# Designing a nanobody against a Roseobacter response regulator

The target is a response regulator from an unclassified Roseobacter, or possibly one domain of it.

Target sequence: MSISVLIVDDNEMDRYLLRRNLAKCSFEIATFEVADGQSAIEYFEERNLRSQREPDRYPPLIIFLDINMPRVDGFEFLERFNEIRAANELESTVIVMFTSSPRQEDKDRSQQWSFVKDFIIKGEFSSEDLNRIILNLGA

Starting nanobody, numbered sequentially along the chain: QVQLQESGGGLVQPGGSLRLSCAASGSTSGIDGMGWYRQPPGKQREWVATIFTDGKILYADSVKGRFAISRDNAKNTVYLQMNDLKPEDTAVYYCNAYRDTRQSWGQGTQVTVSS

This is the structural model for those sequences.
């Protein structure tokens, strides 16, 4: 069973490390990456094209979402994603926050959206943590 | 319990070059990437370059085309060739090593680019 994942993060090193750890999970995972929140919005605005080209990968089950990004940051993306979910059949897509340092204020703010299911600190997670998160999301 | 020892820092004029080395010793089993971060005066530590054991190399945008990272796997040593140095490259340069996402750090070596 293949699980489709979108990684939204402006740091190529952080995206690569996440992808390497996802590859160690017990799941077959297909990943797509965008470098900022604006590109993530555009990804979902192209839904007809992506559904035709990538029917086994779109929509993603899980979005790993960075907070600090240029143009559209993680919180602005959460607001925009909340606005488009029902109209675009994205209710099964969930978000895992993926951030470089834990501020309790950031964690509290992200939890305001019901589709945010977990909060991961960069540099403080393992492939075993990712396995557990994916299992809990009912992949 | 991996020990990382940097060398090769110093004072250099703008446009000049330096080559940093980082030797890993001790518990090196399980390291799958090594690289460099830097901390400019009064700023946060920032990523520079990383090389992974599978050969993947990544550079920060600010150094692409000027810096080159390489690895001698037999010696557990990584090198950072820094060319066309600019005053904004002035920083303490830290070697790091990855096991998955966990990082180990060296003590740092000072690089100063000044005329």

All structures and binding outcomes here are computed predictions, and none has been measured.

1. What does T28I+T53I in the nanobody do to predicted binding? Very little. Neither position 28 in CDR1 nor position 53 in CDR2 keeps a steady contact with the target, as threonine or as isoleucine, so the added hydrophobic surface seems to go unused. The starting nanobody remains the working design.

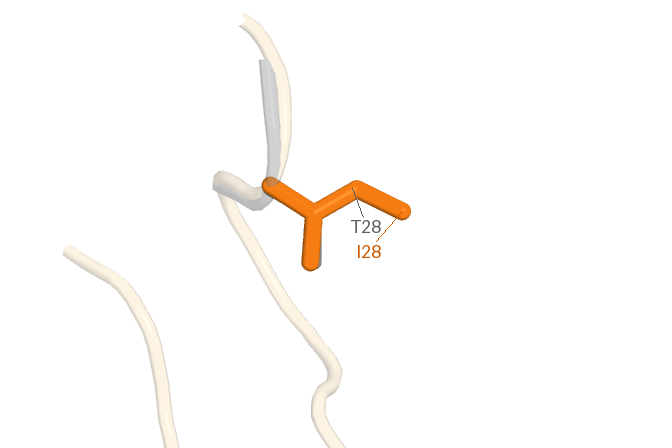
T28I, with the old binder laid onto the new pose and no target residue near enough to draw; close-ups show old side chains in gray, new ones in orange and target residues in blue. Throughout, dashed lines are the polar contacts of just the one model drawn; some don't hold up in repeat predictions, and the text doesn't count them.

2. Is modelled binding tighter or looser after L58E? Much looser. The binder's L58, in CDR2, lies against the target's E12, M13 and Y16, and the variant cannot be placed reliably. Glutamate probably spoils a hydrophobic contact while bringing a negative charge close to that of E12.

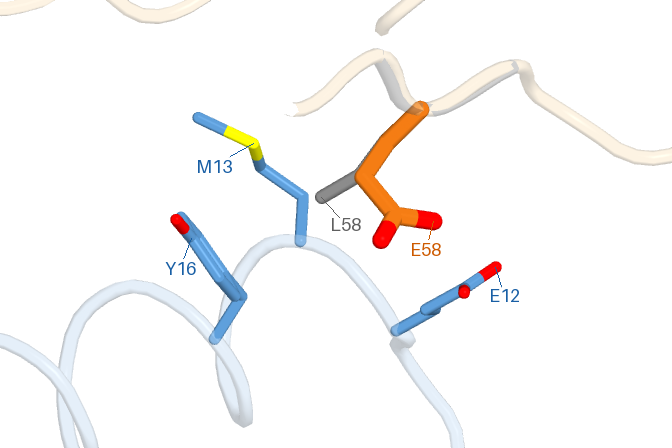
L58E laid onto the earlier design's pose, with target residues E12, M13 and Y16.

3. True or false: the T50E variant and the working design are predicted to bind about equally? False; the variant binds worse in the model. Both side chains at this CDR2 position rest on the target's M13. The contact survives, but a longer, charged residue is likely a poor neighbour for nonpolar methionine.

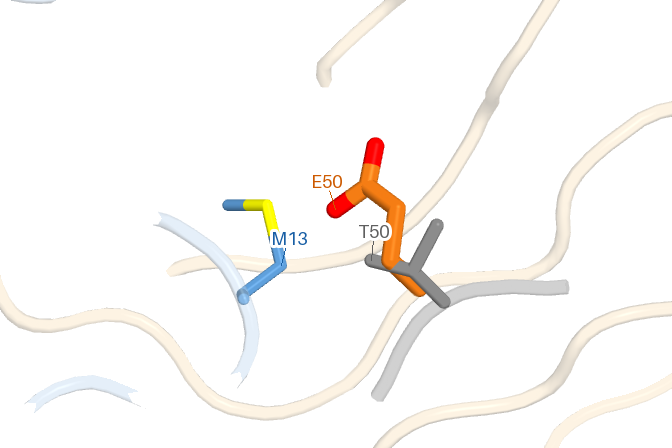
T50E beside the target's M13.

4. How does T50S affect predicted binding? It impairs it. Serine still meets the target's M13, so the contacts alone do not explain the loss. It keeps threonine's hydroxyl but lacks the methyl group, which may help fill the space next to the methionine.

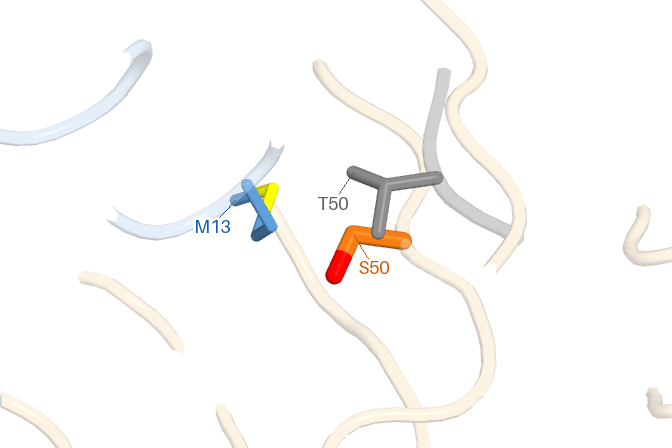
T50S beside the target's M13.

5. Should we expect tighter or looser binding after F52L? Looser, by the prediction. F52 in the binder's CDR2 spans M13, Y16, L17 and R20 on a target helix. With leucine, no dependable pose emerges, which suggests that a smaller, branched hydrophobe cannot replace the broad aromatic ring.

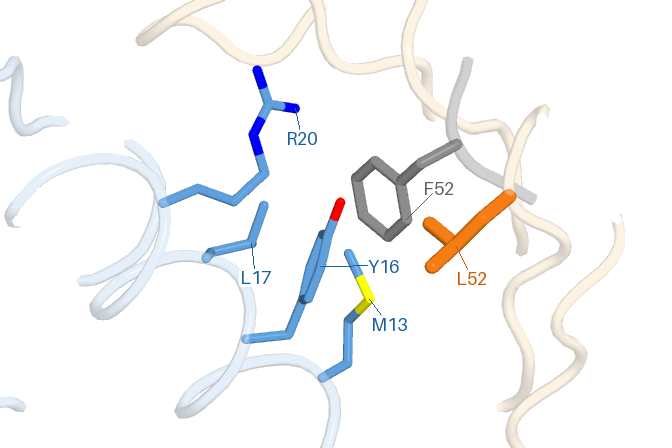
F52L with target residues M13, Y16, L17 and R20.

6. Is it true that D32G leaves predicted binding about the same? No, it weakens it. The binder's D32, in CDR1, forms salt bridges with the target's R20 and K24. Glycine offers these positive charges no partner and also makes the loop more flexible; either could explain why the variant's placement is uncertain.

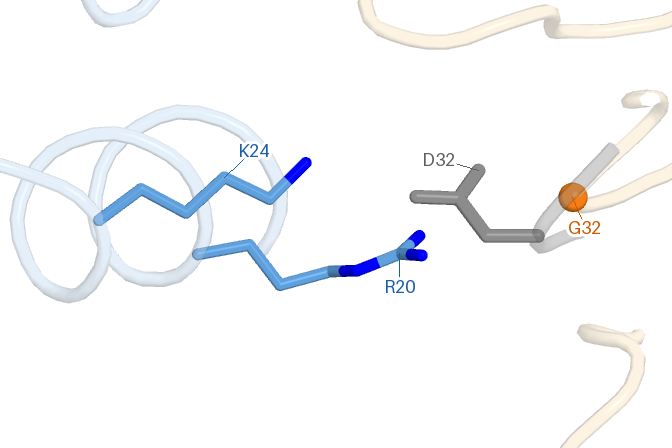
D32G with the target's R20 and K24.

7. What does K56I do to computed binding? It has no real effect. Lysine and isoleucine at this CDR2 position both lean on the target's Y16. The contact therefore seems to use lysine's carbon chain more than its charge. The working design keeps K56.

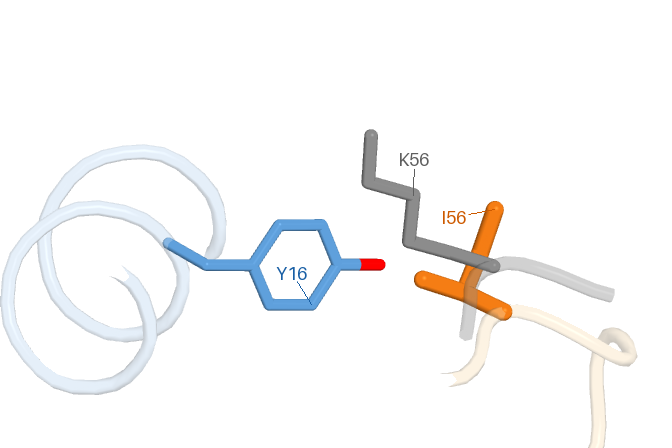
K56I next to the target's Y16.

8. Tighter or looser binding after L58G? Far looser, in the model. Glycine removes the side chain that covers the target's E12, M13 and Y16, and no convincing pose remains. Since glutamate also fails here, losing leucine's hydrophobic bulk is the likely common cause.

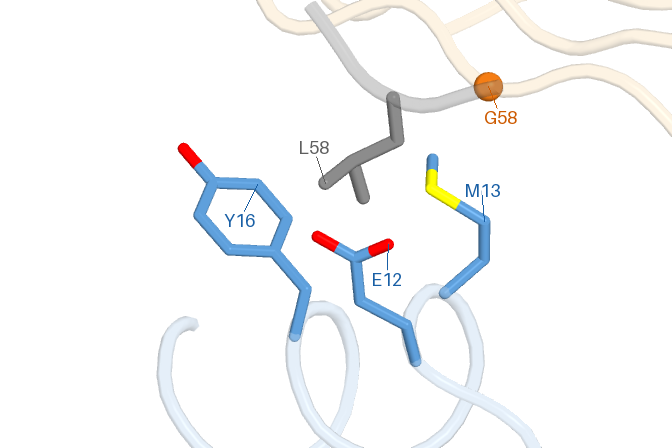
L58G with target residues E12, M13 and Y16.

9. True or false: the K56R variant matches the working design in predicted binding? False; it does worse. The binder's K56 lies against the target's Y16, whereas the arginine variant has no settled pose. Arginine keeps the charge and isoleucine is tolerated without it, so the wide guanidinium tip may be what fits poorly.

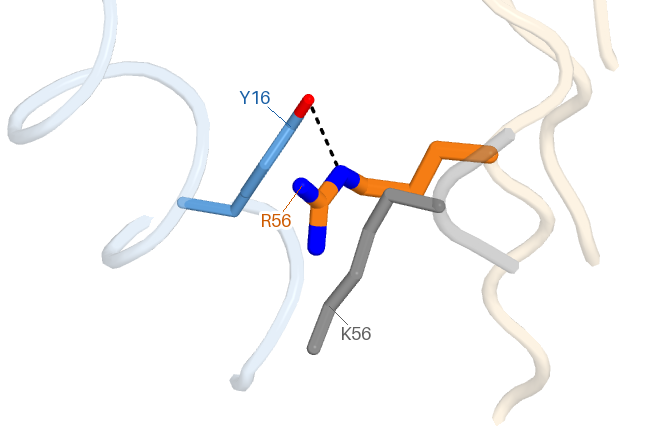
K56R next to the target's Y16.

10. How does D100R change modelled binding? It weakens it. D100 in the binder's CDR3 makes a salt bridge with the target's K24, while arginine only grazes the target's E128. Reversing the charge removes the pairing and probably adds repulsion from the lysine.

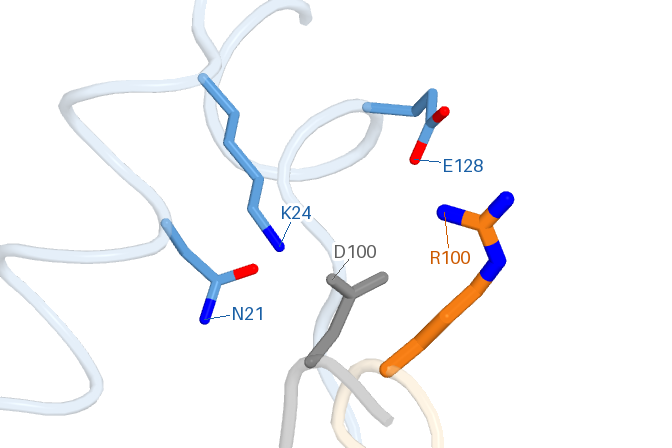
D100R with target residues N21, K24 and E128.

11. Is predicted binding tighter or looser with F52Y+Y98F? Much looser. The binder's F52 covers the target's M13, Y16, L17 and R20, and its CDR3 residue Y98 shares M13 and L17. One ring gains a hydroxyl, the other loses one, and the pose becomes unreliable. Neither swap can be blamed individually.

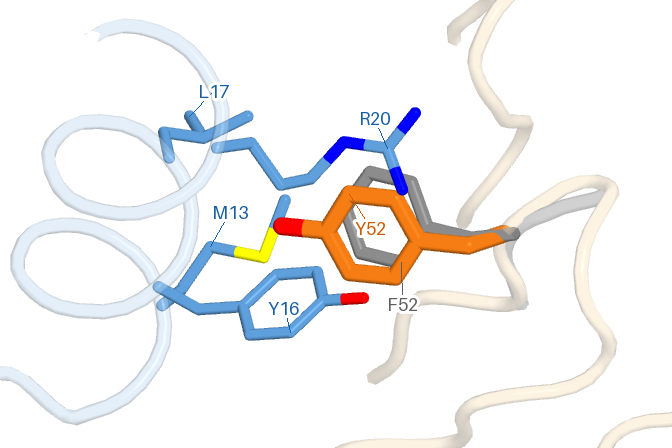
F52Y laid onto the earlier design's pose, with target residues M13, Y16, L17 and R20.

12. Is the F52P variant expected to bind about as well as the working design? No, it is predicted to bind worse. Proline lacks the aromatic face that meets the target's M13, Y16, L17 and R20, and it constrains the backbone. As with leucine, no clear pose results, again suggesting a need for phenylalanine's flat surface.

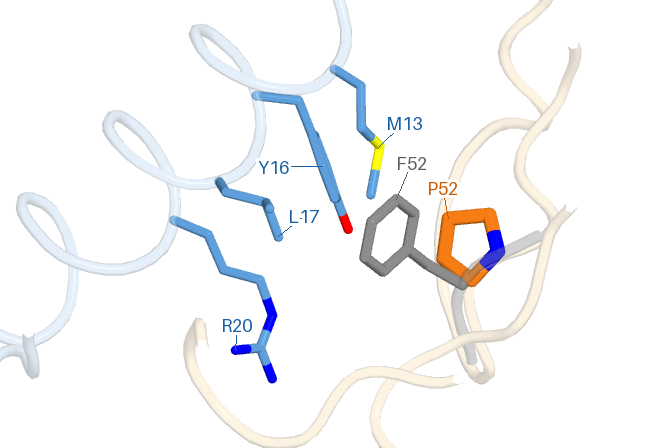
F52P with target residues M13, Y16, L17 and R20.

13. What does Q103A do to predicted binding? It improves it. Q103 in the binder's CDR3 has no lasting target contact, whereas alanine brushes the target's G123, and the binder's T101 gains a contact with the target's N21. A smaller side chain may let the loop settle closer. This variant becomes the working design.

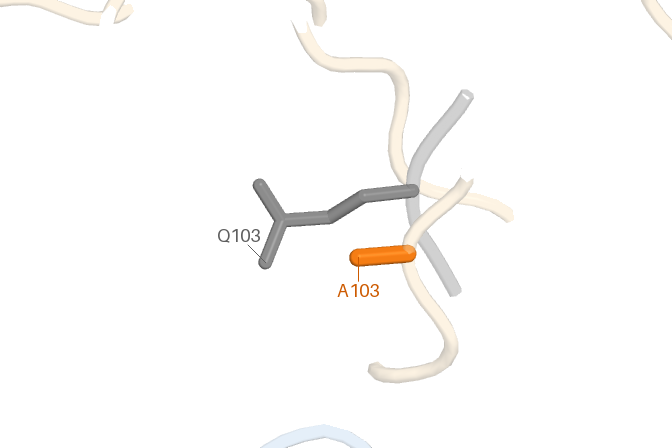
Q103A, with no target residue near enough to draw.

14. Tighter or looser binding after T50I+F52A? Far looser, as computed. In the working design, T50 lightly touches the target's M13, and F52 sits against its Y16, L17 and R20. The variant has no trustworthy pose. Earlier swaps make the missing ring a suspect, but the isoleucine may contribute too.

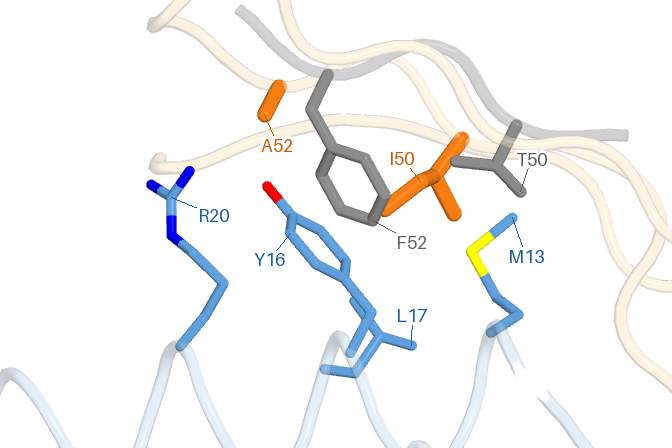
T50I+F52A with target residues M13, Y16, L17 and R20.

15. True or false: T28I alone leaves modelled binding level with the working design? True, the two are about equal. Binder position 28 again makes no steady contact. The binder's F52 loses touch with the target's L17 at no evident cost, and the swap is not kept.

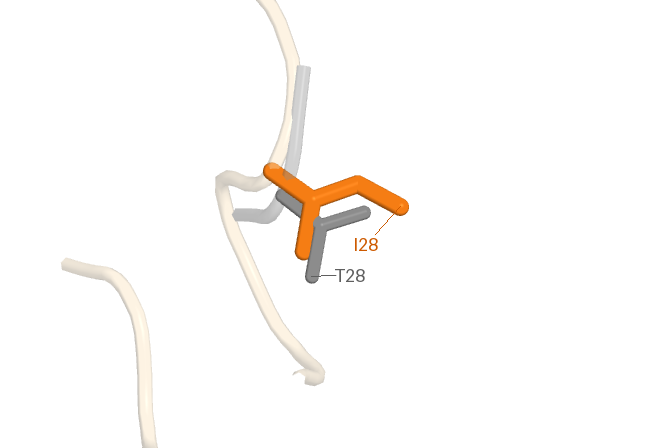
T28I, with no target residue near enough to draw.

16. How does T53D affect predicted binding? It strengthens it. The binder's T53 only skims the target's R20, but aspartate forms a salt bridge with it, the likely source of the gain. Elsewhere, the binder's D100 picks up the target's S127, while its F52 lets go of the target's L17. T53D joins Q103A in the working design.

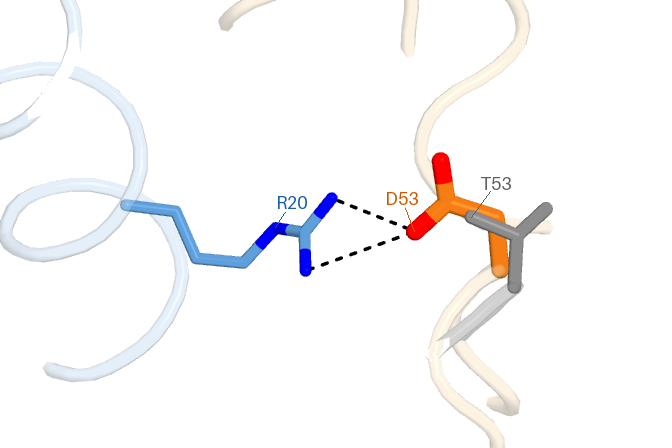
T53D beside the target's R20.

17. Is computed binding tighter or looser after M34R+T101G? Tighter. Position 34 in the binder's CDR1 has no steady target contact before or after. In CDR3, T101 rests on the target's L17, N21 and F125 and hydrogen-bonds to the F125 backbone; glycine instead makes backbone-to-backbone hydrogen bonds with the target's G123 and F125. Shedding the side chain may let the two backbones align, although neither swap is tested alone. Both enter the working design.

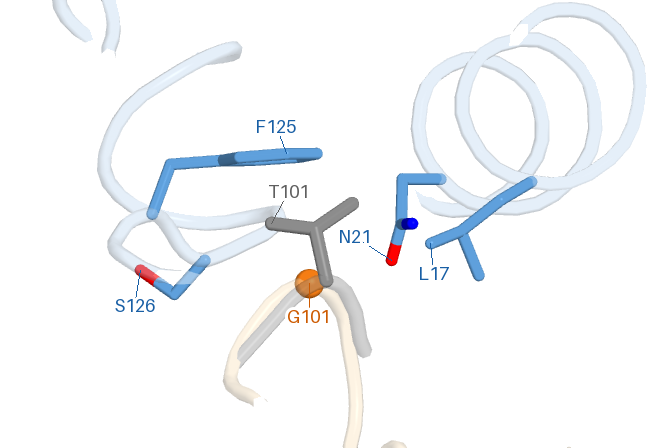
T101G with target residues L17, N21, F125 and S126.

18. True or false: the K56F+Y98L variant and the working design are predicted to bind about equally? False; the variant's prediction is far worse. The binder's F56 keeps the contact with the target's Y16, but L98 hardly reaches the target's L17, where Y98 covers both M13 and L17. Hydrogen bonds also disappear between binder D54 and target Y16, and between binder G101 and target G123 and F125. The tyrosine may brace CDR3, or phenylalanine may crowd CDR2; the effects cannot be separated. Neither swap is kept.

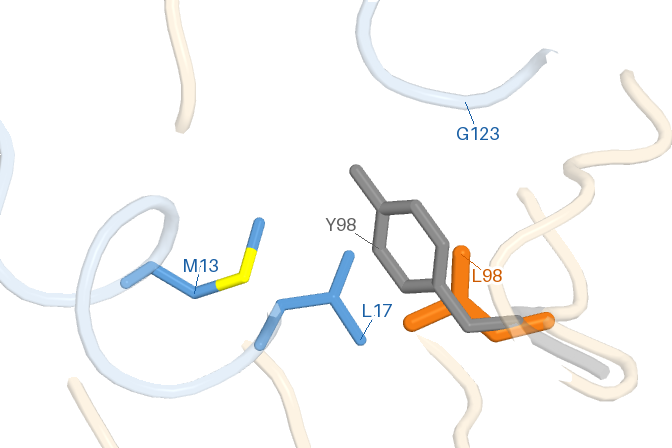
Y98L with target residues M13, L17 and G123.

The best design overall carries M34R+T53D+T101G+Q103A. It is predicted to bind far better than the starting nanobody, and its interface is modelled with confidence.

Final sequence: QVQLQESGGGLVQPGGSLRLSCAASGSTSGIDGRGWYRQPPGKQREWVATIFDDGKILYADSVKGRFAISRDNAKNTVYLQMNDLKPEDTAVYYCNAYRDGRASWGQGTQVTVSS

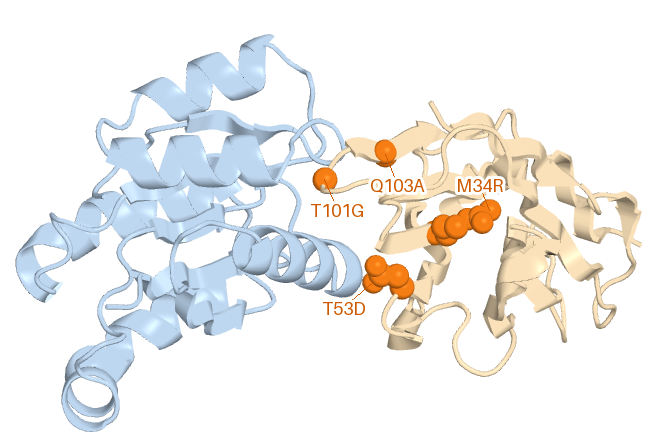
The final complex, with the target in pale blue, the binder in pale orange and side chains that differ from the start as orange spheres.

The predictions favor a hydrophobic cover over the target's M13, Y16 and L17. On the binder, that means phenylalanine at 52, leucine at 58 and threonine at 50, supported by Y98 and the framework's Y37 and W47. Position 56 accepts lysine or isoleucine.

They also favor acidic binder residues facing the target's positive charges: D32 and D100 for K24, and D53 and D54 for R20. In CDR3, small residues at 101 and 103 accompany backbone pairing with the target's loop at G123 and F125, while the binder's R102 forms a salt bridge with the target's D129. Glycine at 101 is tested only together with M34R.

The swaps to avoid, by these predictions, are those that remove the aromatic ring at binder position 52, put glutamate or glycine at 58, glutamate or serine at 50, or arginine at 56, or give up the negative charge at 32 or 100. Y98 is also safer left alone, though that evidence comes only from paired swaps.